Nanobody design against an alphaproteobacterial DUF2093 protein

The starting design was a 125-residue nanobody (VHH) that had no confidently predicted position on its target, a DUF2093 domain-containing protein from Alphaproteobacteria. All structures and binding effects described here were computed, not measured in a laboratory.

Target sequence, possibly one domain of the protein: MLPSGLPGEAKIKYLDADFEILKMGKFVICAVTNEQILLEDLKYWSVDLQEPYVDAEAAVKRWKEMQPTA

Starting nanobody: QVQLVESGGGSVQAGGSLRLSCAASGSISSFLTMGWFRQAPGKEREGVAALFPEVGYTYYANSVKGRFTVSLDNAKNTVYLQMNSLKPEDTALYYCAAAGPGGGLYFIPSNFKYWGQGTQVTVSA

A model of the two together, with the target as the first chain:
């Protein structure tokens, strides 16, 4: 059945130097670690995958996974 | 407005070394990724080495691993590329580039927003 959505989760459009709030909320979920990221703490994301990262290490982990030499 | 200025290019014989510099006019800590690209005549621009300033992670193309080292001097707001054991195949126009917080996931030119004008490296056989 349907899991409830998380209360206060924002919807974001991620851009190269900034992001745009599509739906108001307090946080987003790091795509790498599943940790909550308050919008005020959001510093890293991927425009290509439209996903946020809790810190630079999470961003680097995703970046390493996506390199094509696998 | 961020400006990147490369220097240190020149001509050397195979086996020689060169050190490229990339001075940034803005704070390097505002970028997720900085990197070096190169373009040989008749070829597409390709990634050479990347640096993630916040975490210190470095990445190198297979063709330069063990020969090239990228590094950062925060006090001088400058990224370096030390090139050792140079080969004629390394002859190219070398560019410094940077990506902001929304940098792309692939080490390709379209994922980098800020670019220098390039510095020529020529390696004679």

Residues are numbered sequentially along each chain, not by an antibody scheme. Each step made one swap in the nanobody and was compared with the incumbent, the best design up to that point.

Step 1. L105I moved the branch point of a CDR3 side chain, whose contacts were unknown in the unplaced starting design. The swap was predicted to be harmless, but no better, and was not kept. Ile105 packed against target Asp48, Leu49, Arg62, Trp63 and Met66, while its backbone hydrogen-bonded to Asp48, Trp63 and Gln67. These contacts did not translate into an advantage.

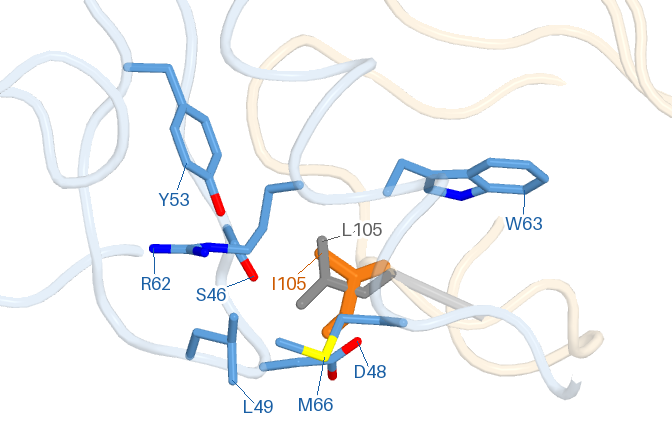
L105I near target Asp48, Leu49, Arg62, Trp63 and Met66, with the old side chain gray, the new one orange and target residues blue. The close-ups each come from a single predicted structure, whose polar contacts are dashed; the text follows the consensus of the predictions, so the two can differ.

Step 2. F52L replaced an aromatic ring in CDR2, likewise without assignable contacts, with a smaller aliphatic group. The variant was inferior by the score. It too lacked a reliable placement, so no contact could explain the difference.

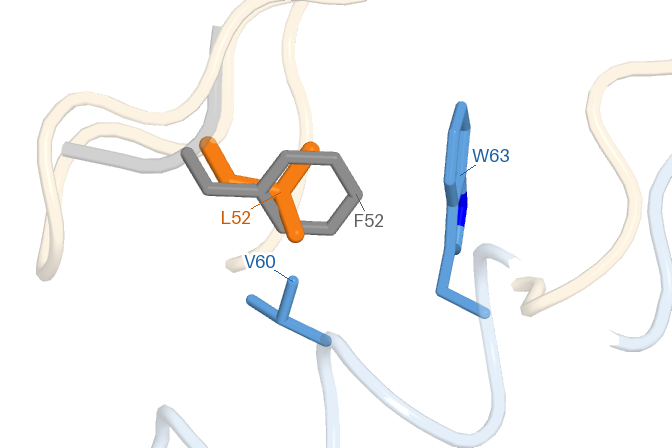
F52L beside target Val60 and Trp63.

Step 3. G102H added a side chain at a CDR3 glycine with no known partners. This brought a predicted gain, and the variant became the incumbent. The nanobody now had a defined pose, with His102 hydrogen-bonded to the backbone of target Asp16 and packed against Ala17 and Trp45. A ring able both to pack and to hydrogen-bond probably anchored CDR3 against these target loops.

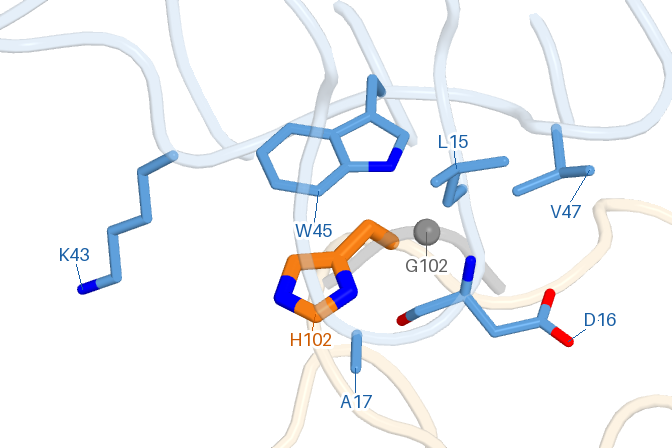
G102H among target Asp16, Ala17, Lys43 and Trp45.

Step 4. F52L was applied to the His102 design, where Phe52 rested on Val60 and Trp63 of the target helix. The swap was predicted to destabilize the complex, and the pose became uncertain. Leucine presumably could not cover this hydrophobic patch as a flat ring did.

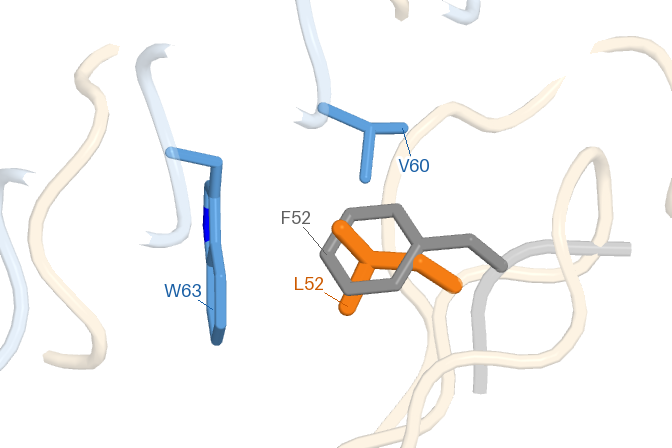
F52L at target Val60 and Trp63.

Step 5. Y106P changed a CDR3 tyrosine that lay against target Met66. A large predicted loss followed, and the variant could not be placed with confidence. Proline removes the aromatic ring, restricts the backbone and lacks an amide hydrogen, any of which might have disturbed this stretch of the loop.

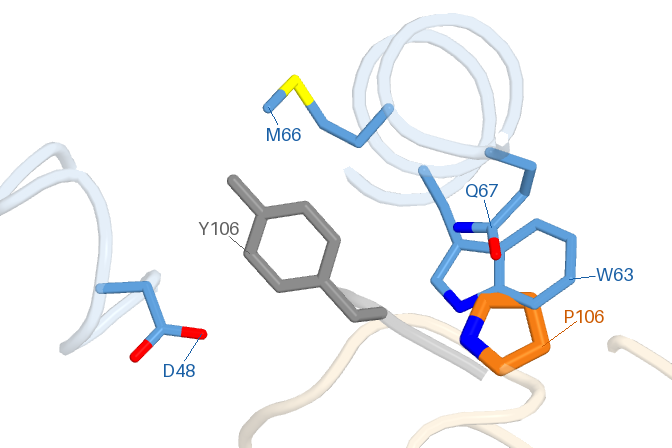
Y106P laid onto the earlier design's pose, near target Asp48, Trp63, Met66 and Gln67.

Step 6. L32R put a charge in CDR1, where leucine touched target Tyr44, Ala56 and Ala59. By the score the two designs were about level, and Leu32 stayed. Arg32 retained only the Tyr44 contact. Packing on the two alanines therefore seemed dispensable, and the flexible arginine may simply have bent away from them.

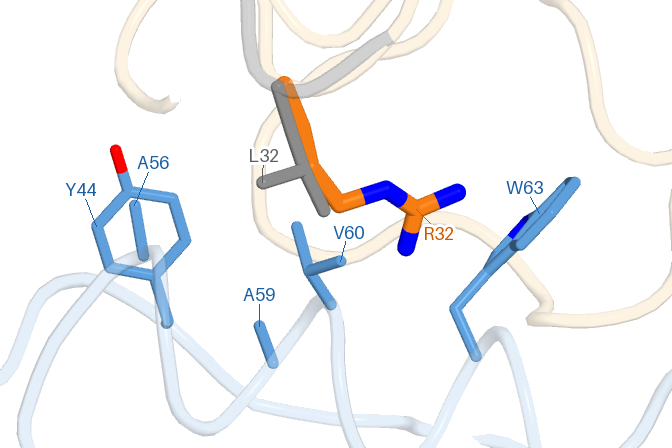
L32R near target Tyr44, Ala56 and Ala59.

Step 7. G56D altered a CDR2 glycine that made no consistent contact with the target. The predicted gain was large, and Asp56 joined His102 in the incumbent. The aspartate had no steady partner either, while nanobody Tyr57 lost its packing on target Val60, and Leu105 its packing on Leu49. The contacts did not explain the gain. One possibility is that replacing a flexible glycine favored a useful CDR2 shape.

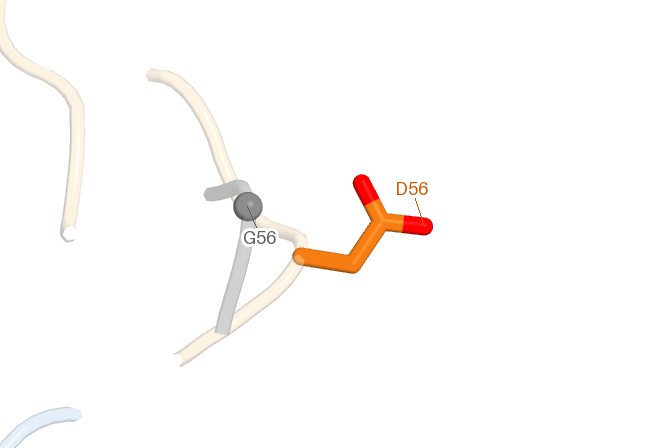
G56D, with no target residue close enough to be drawn.

Step 8. L105I was tested in this new background, where Leu105 packed on target Ser46, Arg62, Trp63 and Met66 and its backbone bonded to Trp63 and Gln67. Here the swap was predicted to be harmful. Ile105 added a backbone bond to target Asp48 and packing on Leu49, but gave up Ser46 and Arg62. Leucine's shape apparently mattered once the pose was established, as it had not in step 1.

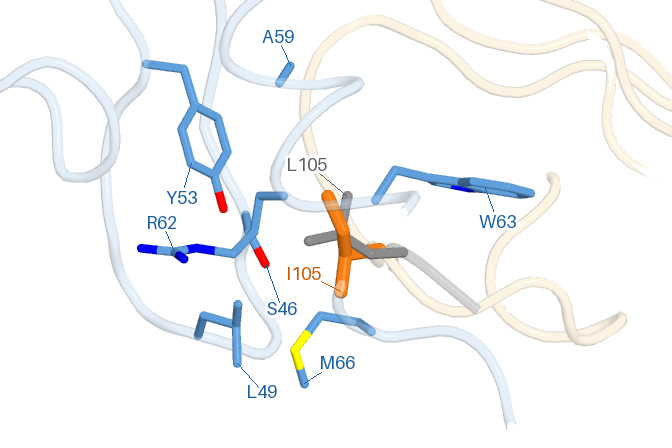
L105I among target Ser46, Leu49, Arg62, Trp63 and Met66.

Step 9. T33I made a CDR1 residue that only grazed target Trp63 more hydrophobic. Neither a gain nor a loss was predicted, so Thr33 remained. Ile33 did pack on Trp63, and nanobody Leu105 reached target Leu49. However, Trp63 lost its contact with nanobody Ala50 and its bond to the Leu105 backbone, so the changes may have cancelled out.

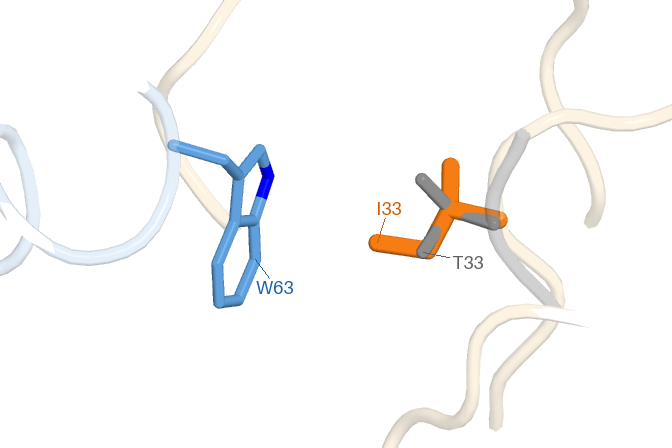
T33I next to target Trp63.

Step 10. H102R exchanged the histidine, which by now bonded to the backbones of target Asp16 and Lys43 and packed on Trp45. Arginine proved inferior by the score. It preserved the Asp16 and Trp45 contacts but not the bond to Lys43. The compact histidine ring, with its two nitrogens, was probably better shaped to bridge both target loops.

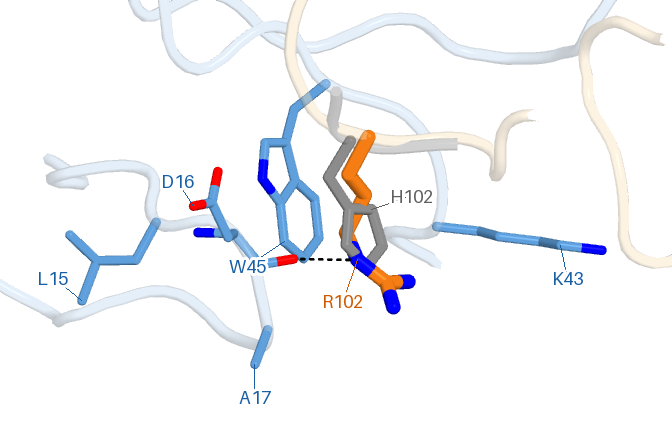
H102R near target Asp16, Lys43 and Trp45.

Step 11. L32Y placed an aromatic ring where leucine met target Tyr44, Ala56 and Ala59. This was predicted to destabilize the complex strongly. Tyr32 packed on target Tyr44, Ala59 and Val60 and bonded to the backbones of the latter two. Nanobody Tyr57, His102 and Leu105 also gained packing, but Ala50 left target Trp63, and Pro101 lost its backbone bond to target Trp45. Unlike arginine, the rigid ring may have forced the interface to shift, at a cost the new contacts could not repay.

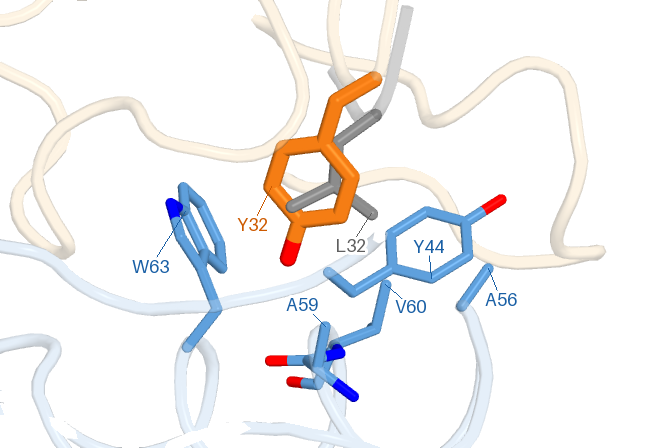
L32Y among target Tyr44, Ala56, Ala59 and Val60.

Step 12. G103W put the largest side chain on a CDR3 glycine that brushed target Trp45 and Ser46. The outcome was a heavy predicted loss. Trp103 made only glancing contact with those residues and Val47, while nanobody Leu105 gained target Leu49 and Ala50 lost target Trp63. Those two shifts had been tolerated in step 9, so the likelier cause was that the loop needed glycine's small size or backbone freedom.

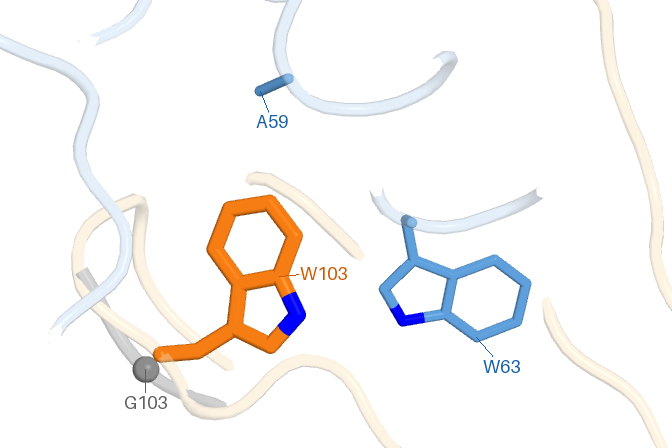
G103W, shown with target Ala59 and Trp63.

Step 13. P101K replaced a CDR3 proline that packed on target Tyr44 and made a backbone-to-backbone hydrogen bond with Trp45. The swap was predicted to be helpful and was carried forward with Asp56 and His102. Lys101 maintained both contacts, and neighboring His102 gained a backbone-to-backbone bond with target Val47. Since no salt bridge appeared, the benefit more likely came from freeing the backbone to pair with the target loop.

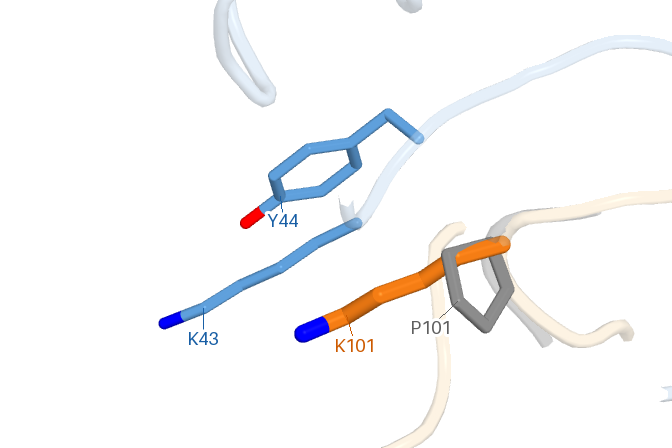
P101K beside target Lys43 and Tyr44.

Step 14. F52W enlarged the CDR2 ring that sat on target Val60 and Trp63. Tryptophan was far inferior by the score and left the pose unresolved. Taken with the leucine variants, this suggested a closely fitted site, with leucine covering too little and tryptophan taking too much room.

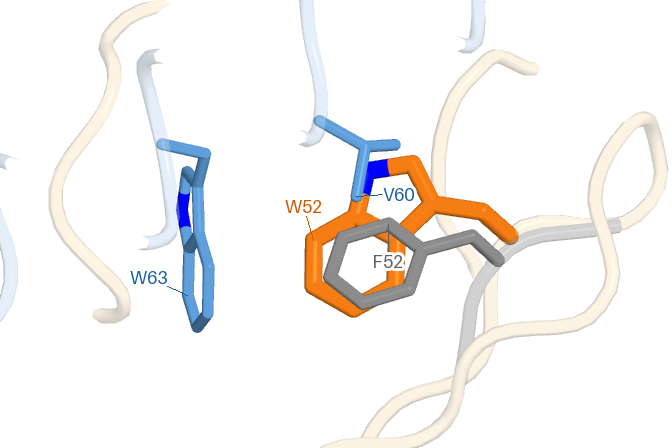
F52W facing target Val60 and Trp63.

Step 15. L105I was made in the Lys101 design, where Leu105 had the same partners as in step 8. A loss was predicted. Ile105 held on to target Arg62 this time and added Asp48 and Leu49, but again missed Ser46. Nanobody Tyr57 gained packing on target Trp63, as did Tyr106 on Asp48, and the backbone bond to target Val47 moved from His102 to Gly103. Branching close to the backbone may have nudged CDR3 out of its preferred alignment.

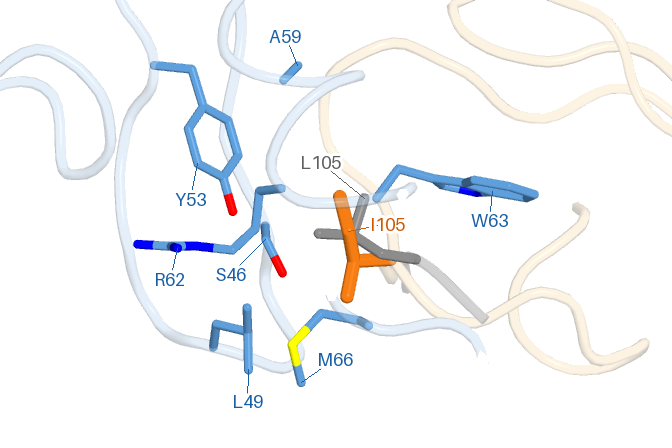
L105I surrounded by target Ser46, Leu49, Arg62, Trp63 and Met66.

Step 16. N111D charged a CDR3 residue at the fringe of the interface, just touching target Asp48. The predicted stability was essentially unchanged, and the incumbent stood. Asp111 lay near the like charge of Asp48, and nanobody Leu105 lost its backbone bond to target Trp63. Solvent may have softened the repulsion at this edge.

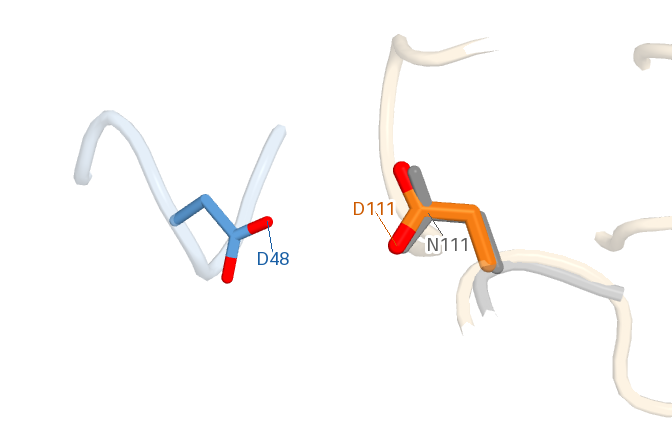
N111D near target Asp48.

The best design was the one from step 13, carrying G56D/P101K/G102H. It was far superior to the start by the score and had a confidently predicted interface.

Final nanobody: QVQLVESGGGSVQAGGSLRLSCAASGSISSFLTMGWFRQAPGKEREGVAALFPEVDYTYYANSVKGRFTVSLDNAKNTVYLQMNSLKPEDTALYYCAAAGKHGGLYFIPSNFKYWGQGTQVTVSA

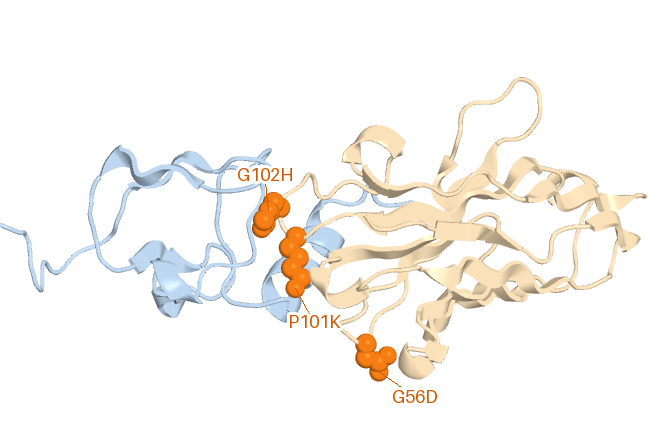
The final complex, with the target pale blue, the nanobody pale orange and the side chains that differ from the start as orange spheres.

The predictions favored a binder that engaged two adjoining target surfaces. On the helix, target Trp63 was the hub, contacted by nanobody Ala50, Phe52, Tyr59, Leu105 and Phe107. Phenylalanine was preferred at position 52, leucine at 105, and tyrosine at 106 against target Met66. On the target loops, the favored arrangement was a non-proline residue such as lysine at nanobody position 101, histidine at 102 and glycine at 103, which set CDR3 along target Lys43 to Val47 and within reach of Asp16. Nanobody Glu54 also hydrogen-bonded to target Tyr44, and Lys113 formed a salt bridge with target Asp16, though neither was varied.

Asp56 in the nanobody was strongly favored despite having no steady contact, while positions 33 and 111 tolerated the swaps tried. The predictions argued against large aromatics at 32 and 103, leucine or tryptophan at 52, arginine at 102, proline at 106 and, once the pose was set, isoleucine at 105. Overall they favored side chains that fitted the site and preserved the backbone pairing with the target loop over those that merely added contacts.